Interviewer: The target is a YutG/PgpA domain-containing protein from Methanosarcinales: MPDKQDIFETLNKYGITEDAITDAAMELYVPHPGIDTEELARDAFKRELDFALSDPNLCILVYAATLLEEEGESGGLPGITAQEFKRDPVYLIADEVLGIAIAKYIGGYKGMFEFTRFDQNKPGILGKLGPFLDDAIAGLIGGVSSNMYSRSLQGV

The starting design is a 64-residue minibinder: SRQEAFDLLYDIYYLEYGDPEIAEDEAREYVEEYGDDAFDAILFEFPGHSVEDLKELADILNSF

Predicted complex (target, then binder):
Amino acid sequence: MPDKQDIFETLNKYGITEDAITDAAMELYVPHPGIDTEELARDAFKRELDFALSDPNLCILVYAATLLEEEGESGGLPGITAQEFKRDPVYLIADEVLGIAIAKYIGGYKGMFEFTRFDQNKPGILGKLGPFLDDAIAGLIGGVSSNMYSRSLQGV
Amino acid sequence: SRQEAFDLLYDIYYLEYGDPEIAEDEAREYVEEYGDDAFDAILFEFPGHSVEDLKELADILNSF
């Protein structure tokens, strides 16, 4: 079954490491009961990230985004040139739909709201990614971060 | 205002349940419980958002 190690073998080729994801998440982290410090928030986020990526379905969703990014970069998407893809055309919303689906799968509607914070701000690595990976990783961060806030209230 | 909090909560709960009767009941109960503190309670559950952010995003997310 696909797992965290398998997905990072693919993501690393885009410079997307677990540390890069966590660093981006911490740029927009808000102090909250149980995670009052960045150190506590980093630990909580990494635990929730590990838990989320233990789900093979989430790993496949993230992998799907990498495949779409590769096709877009090579000019393989029907009706979209590589140059057009690089500019993230306004009509292309499939990436946002995928990012929202990833966030919802992980953290429900709270994950969807948190996704938008990251997709709008694009902290850290998110500002350097193409259309599908930008939204997919923002969705991953949004879902995991929302679970970080929710789980900190329940204790761990 | 309490009506503004109700309207926002209705949109949020409609995302959750997809059912207007459930969304209305949940939003009303929330406003009845928190009264004038309803927006503060909402913002506590969505760290890093403003009320205006939540209103806009709820409309967008409900369009999917």

Where does it sit?

Designer: On a mostly helical surface around the target's Tyr109 and Phe113, extending to Ile100 and a loop bearing Val30, His32 and Pro33. The binder uses helices 1, 3 and 4, the loop after helix 3, and its tail. All structures and binding effects here are computed, not measured, and may be mistaken.

Interviewer: What does the binder swap Leu57→Asn do?

Designer: It is predicted to boost binding greatly, and the mutant becomes the incumbent, our basis for comparison. Like leucine, this helix 4 asparagine lies against the target's Phe113 and Thr116, but it adds hydrogen bonds to Thr116 and Gln120. An amide probably suits this polar edge better.

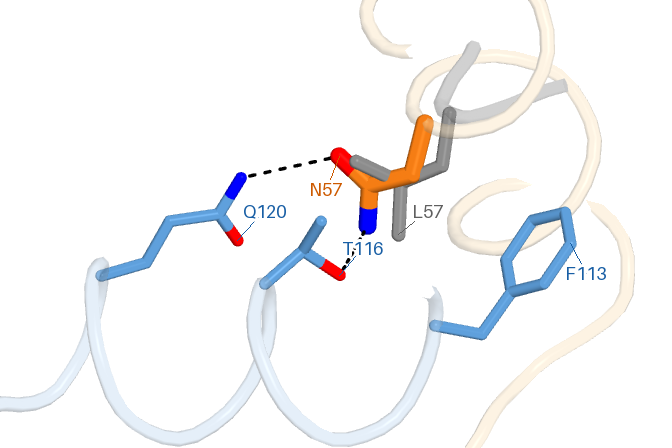
Leu57→Asn, with the old side chain gray, the new one orange, and target Phe113, Thr116 and Gln120 blue. Here and below, any dashes link polar atoms that lie close in one sampled model; the text counts only contacts that most of the models share.

Interviewer: And Pro47→Phe, in the loop?

Designer: It ranks far worse. Proline nestles against the target's Val30, His32 and Tyr149, whereas the mutant cannot be placed reliably. The large ring may not fit, or the loop may lose its shape.

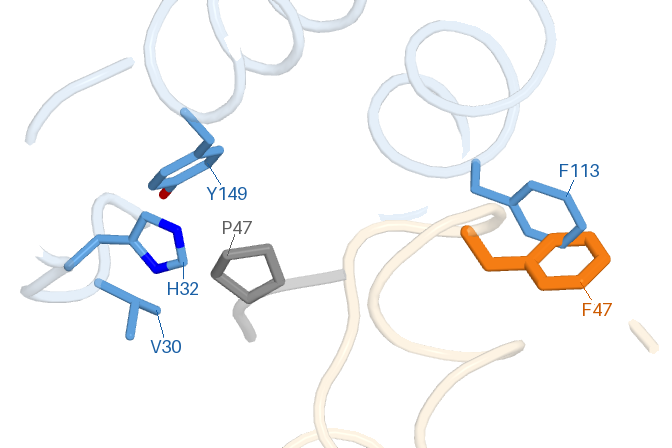
Pro47→Phe laid onto the earlier pose, with target Val30, His32, Phe113 and Tyr149.

Interviewer: What about Pro47→Gly?

Designer: That also ranks far worse, again without a dependable binding position. Since both larger and smaller residues suffer, I infer that proline's rigid ring matters.

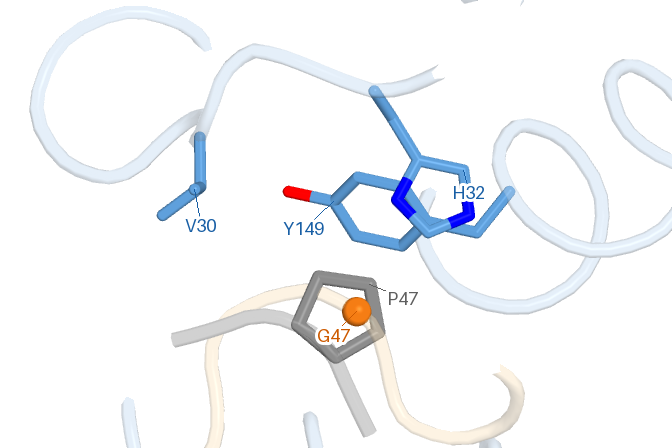
Pro47→Gly, with target Val30, His32 and Tyr149.

Interviewer: How does Asn62→Leu fare, in helix 4?

Designer: It is predicted to bind more tightly and becomes the incumbent. Neither residue touches the target consistently, though binder Glu16 gains a backbone hydrogen bond to target Lys104. Leucine may stabilize the helix, but the contacts offer no direct explanation.

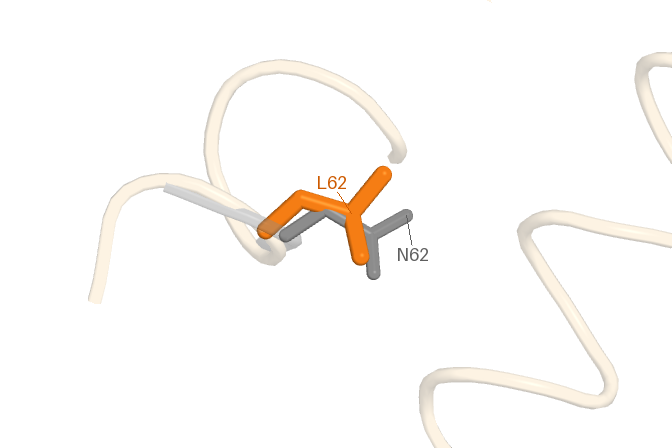
Asn62→Leu, with no target residue close enough to draw.

Interviewer: What happens with Leu15→Phe, in helix 1?

Designer: It is predicted to diminish binding sharply. Leucine meets the target's Phe113 and makes a backbone hydrogen bond to Lys104; phenylalanine meets Met112 instead. Binder Glu16 loses its hydrogen bonds too, suggesting that the ring displaces this stretch.

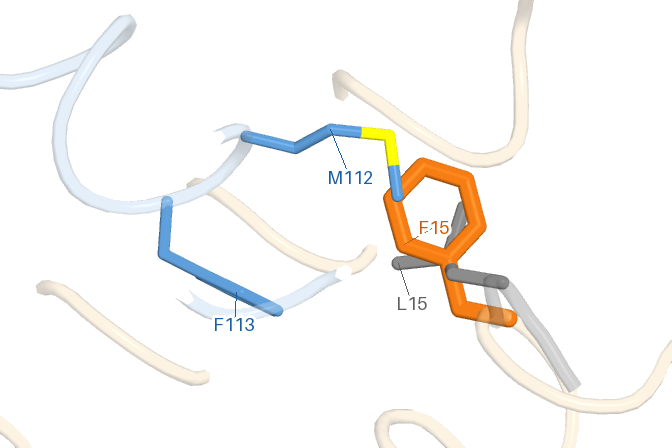
Leu15→Phe, with target Met112 and Phe113.

Interviewer: And next door, Glu16→Ile?

Designer: It ranks worse. Isoleucine still rests on target Tyr109 but gives up the hydrogen bonds to that residue's backbone and to Lys104. A branched hydrophobic residue may suit this partly polar spot poorly.

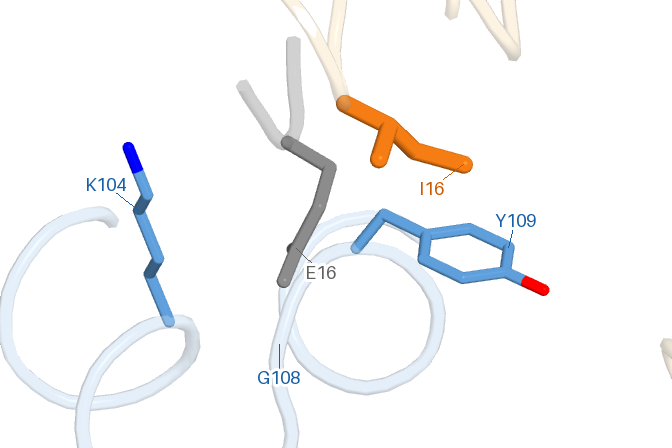
Glu16→Ile, with target Lys104, Gly108 and Tyr109.

Interviewer: What does Asn57→Met do?

Designer: The mutant is predicted to bind much more weakly. Methionine reaches the target's Phe113, Thr116 and Gln120 but forms neither of asparagine's hydrogen bonds. Filling the space is apparently not enough.

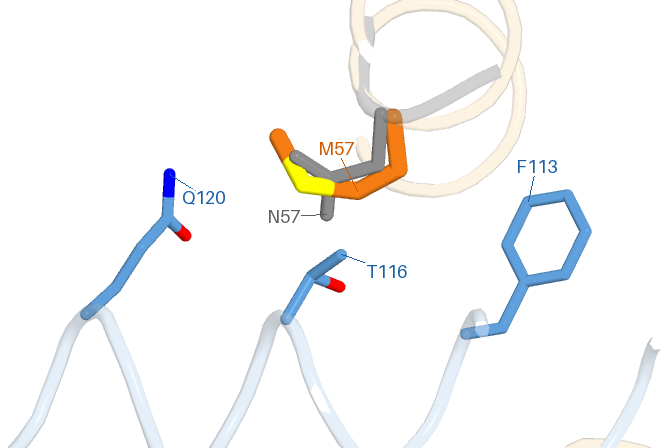
Asn57→Met, with target Phe113, Thr116 and Gln120.

Interviewer: How about His49→Tyr, in the loop?

Designer: It ranks worse. Histidine touches the target's Phe113 and Arg117 and hydrogen-bonds to Glu114. Tyrosine keeps these contacts and adds bonds to the target backbone, but binder Phe44 leaves target His32 and Pro33, and binder Asn57 loses its bond to target Thr116. Accommodating the larger ring may cost more than it gains.

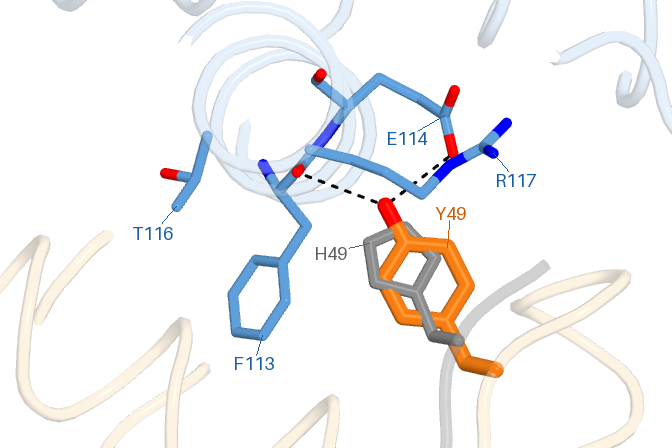
His49→Tyr, with target Phe113, Glu114, Thr116 and Arg117.

Interviewer: And the reversion, Asn57→Leu?

Designer: It is predicted to diminish binding greatly. Contact with the target's Phe113 and Thr116 survives, but the hydrogen bonds to Thr116 and Gln120 vanish, as with methionine. That strengthens the case for polar pairing here.

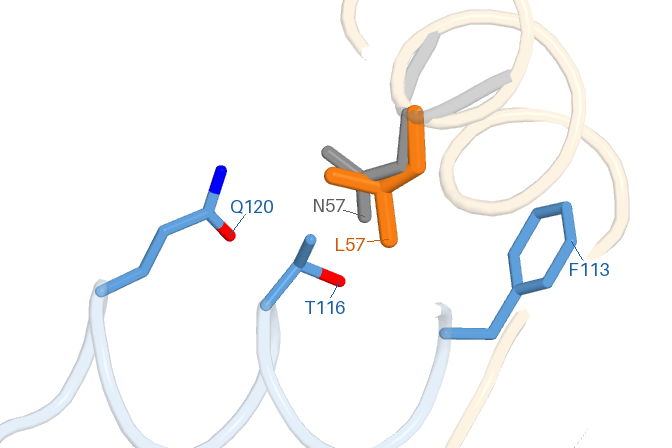
Asn57→Leu, with target Phe113, Thr116 and Gln120.

Interviewer: What about Glu45→Arg, in helix 3?

Designer: It is predicted to bind more weakly. Glutamate forms a salt bridge with target Lys110, while arginine puts a positive charge beside it. A new hydrogen bond to target Tyr109 seemingly cannot compensate.

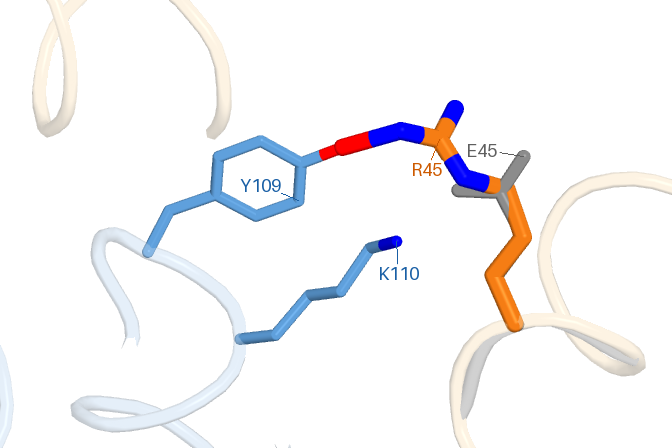
Glu45→Arg, with target Tyr109 and Lys110.

Interviewer: How does Gly48→Gln fare?

Designer: It ranks far worse. This loop glycine only grazes the target's Val30 and Arg117. Glutamine presses against both, plus Tyr149 and Glu114, hydrogen-bonding to the latter. However, binder Phe44 loses target His32 and Pro33, and binder Pro47 loses target Val30. The added side chain probably pushes its neighbours away.

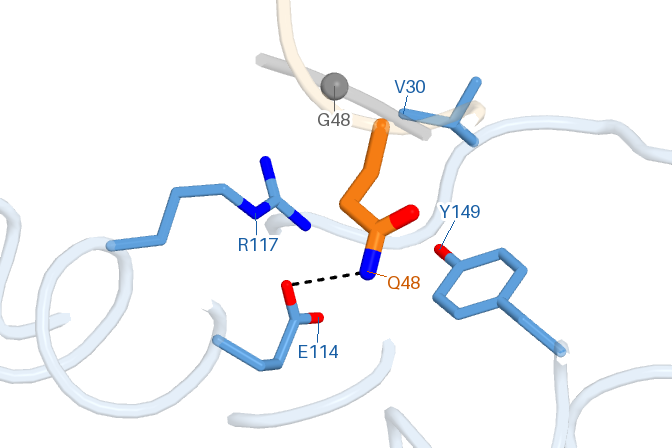
Gly48→Gln, with target Val30, Glu114, Arg117 and Tyr149.

Interviewer: And Ile12→Glu, in helix 1?

Designer: It ranks about the same, so the incumbent stays. Both residues lie against the target's Tyr109 and Phe113; glutamate's carbon stem may stand in for isoleucine.

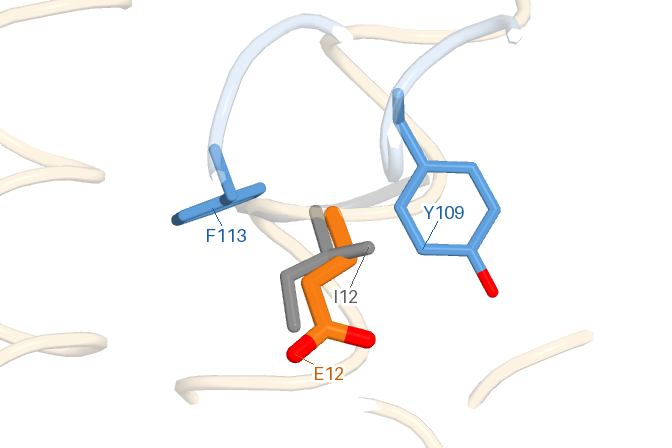
Ile12→Glu, with target Tyr109 and Phe113.

Interviewer: What does His49→Asp do?

Designer: It is predicted to diminish binding. Aspartate still touches the target's Arg117, but loses Phe113 and replaces the hydrogen bond to Glu114 with a nearby negative charge, which probably repels it.

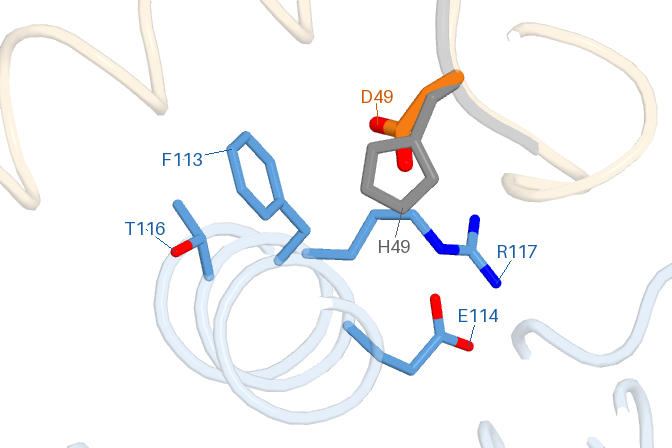
His49→Asp, with target Phe113, Glu114, Thr116 and Arg117.

Interviewer: How about Ala58→Arg, in helix 4?

Designer: It ranks worse. Either residue contacts target Phe113, but binder His49 shifts its hydrogen bond from target Glu114 to the backbone of Phe113. A long, charged residue may sit awkwardly beside that ring.

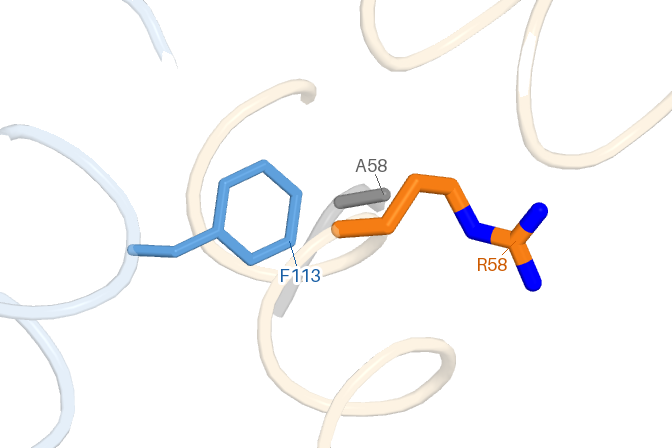
Ala58→Arg, with target Phe113.

Interviewer: And Phe44→Thr, in helix 3?

Designer: Predicted binding is essentially unchanged, and the swap is not kept. Phenylalanine covers the target's His32, Pro33 and Leu153, whereas threonine just brushes His32. That patch seems dispensable, so losing it is unlikely by itself to explain the results for His49→Tyr and Gly48→Gln.

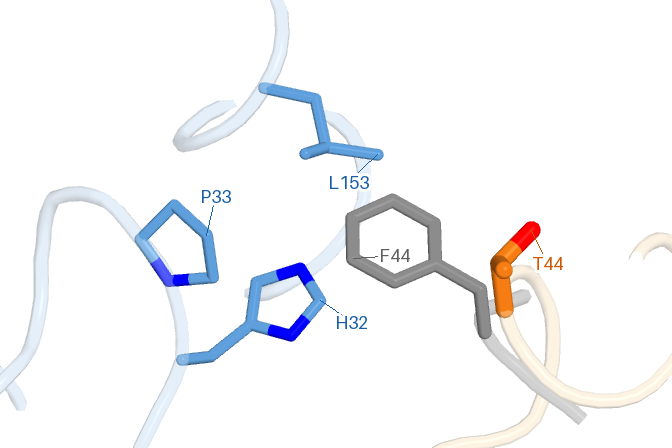
Phe44→Thr, with target His32, Pro33 and Leu153.

Interviewer: What happens with Phe64→Asp, at the tail?

Designer: The mutant is predicted to bind far more weakly. Phenylalanine spans the target's Ile93, Glu96, Val97 and Ile100. Aspartate retains only Ile100 and brings a like charge near Glu96, a likely mismatch for a greasy patch with an acidic rim.

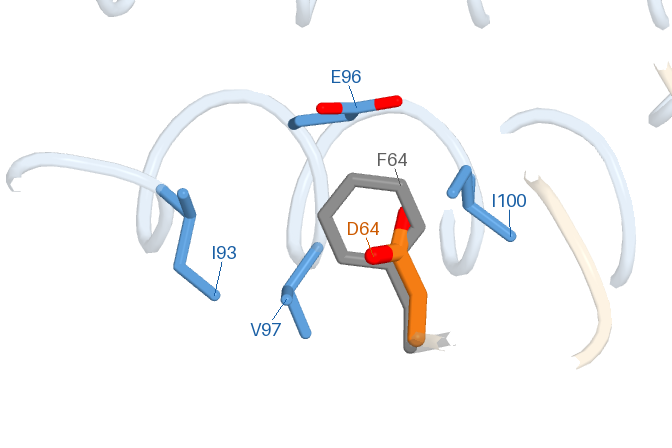
Phe64→Asp, with target Ile93, Glu96, Val97 and Ile100.

Interviewer: What about Ala58→Ser?

Designer: It ranks worse. Serine touches target Phe113 just as alanine does, so the contacts don't say why. Together with the arginine result, it suggests a preference for a small nonpolar residue.

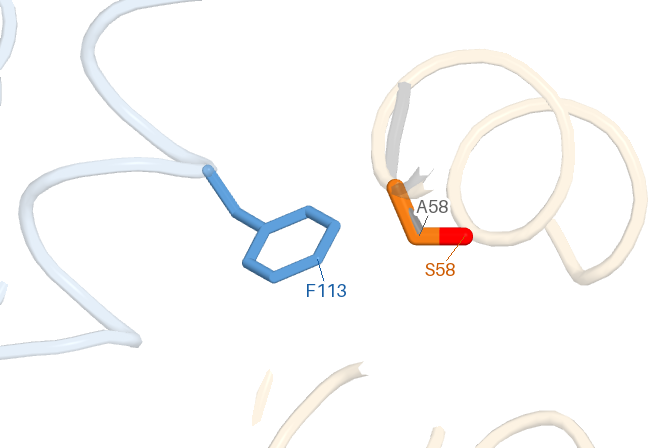
Ala58→Ser, with target Phe113.

Interviewer: How does Leu54→Phe fare, in helix 4?

Designer: It is predicted to diminish binding greatly. Both residues meet target Phe113, while binder His49 trades its bond to target Glu114 for one to the Phe113 backbone. Crowding is plausible, though these changes hardly explain so large a drop.

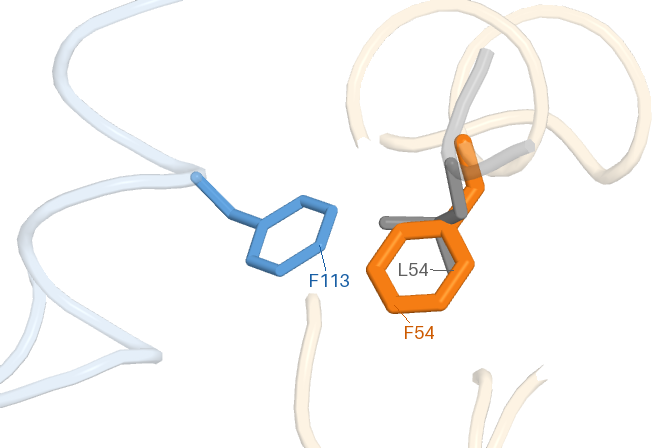
Leu54→Phe, with target Phe113.

Interviewer: And Glu16→Lys?

Designer: It is predicted to boost binding, and joins the incumbent. Lysine stays against target Tyr109 without glutamate's hydrogen bonds, and binder Leu15 gains contact with target Met112. Isoleucine loses the same bonds yet ranks worse, so they cannot decide the outcome. Perhaps this spot prefers a flexible chain with a charged tip, but the contacts leave lysine's advantage unclear.

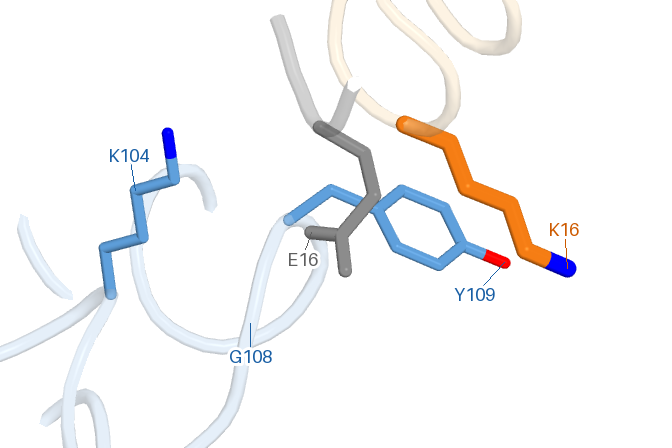
Glu16→Lys, with target Lys104, Gly108 and Tyr109.

Interviewer: Which design ranks best overall?

Designer: Glu16→Lys + Leu57→Asn + Asn62→Leu, which ranks far better than the start and has a confidently predicted interface: SRQEAFDLLYDIYYLKYGDPEIAEDEAREYVEEYGDDAFDAILFEFPGHSVEDLKENADILLSF

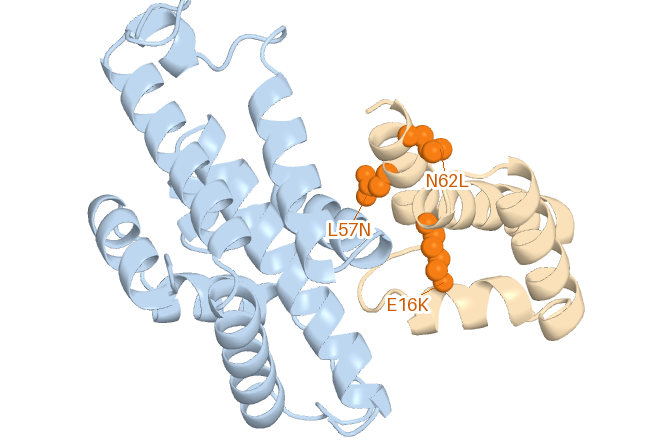
The final complex, with the target pale blue, the binder pale orange and the changed side chains as orange spheres.

Interviewer: So what does this target want from a binder?

Designer: The predictions favor a close nonpolar fit around target Phe113, supplied by binder Leu15, Leu54 and Ala58, alongside the untested Phe46 and Leu61. They favor binder Asn57 for hydrogen bonding to target Thr116 and Gln120, binder Glu45 opposite target Lys110, and binder Phe64 on the hydrophobic patch around target Val97.

The binder's loop does best with rigid Pro47, tiny Gly48 and moderately sized, hydrogen-bonding His49. Lysine is preferred at 16 and leucine at 62, while 12 tolerates glutamate and 44 threonine.

The predictions disfavor aromatic rings at binder positions 15 and 54, hydrophobic residues at 57, isoleucine at 16, polar residues at 58, extra bulk in the loop, and like charges facing the target's Glu96, Lys110 or Glu114.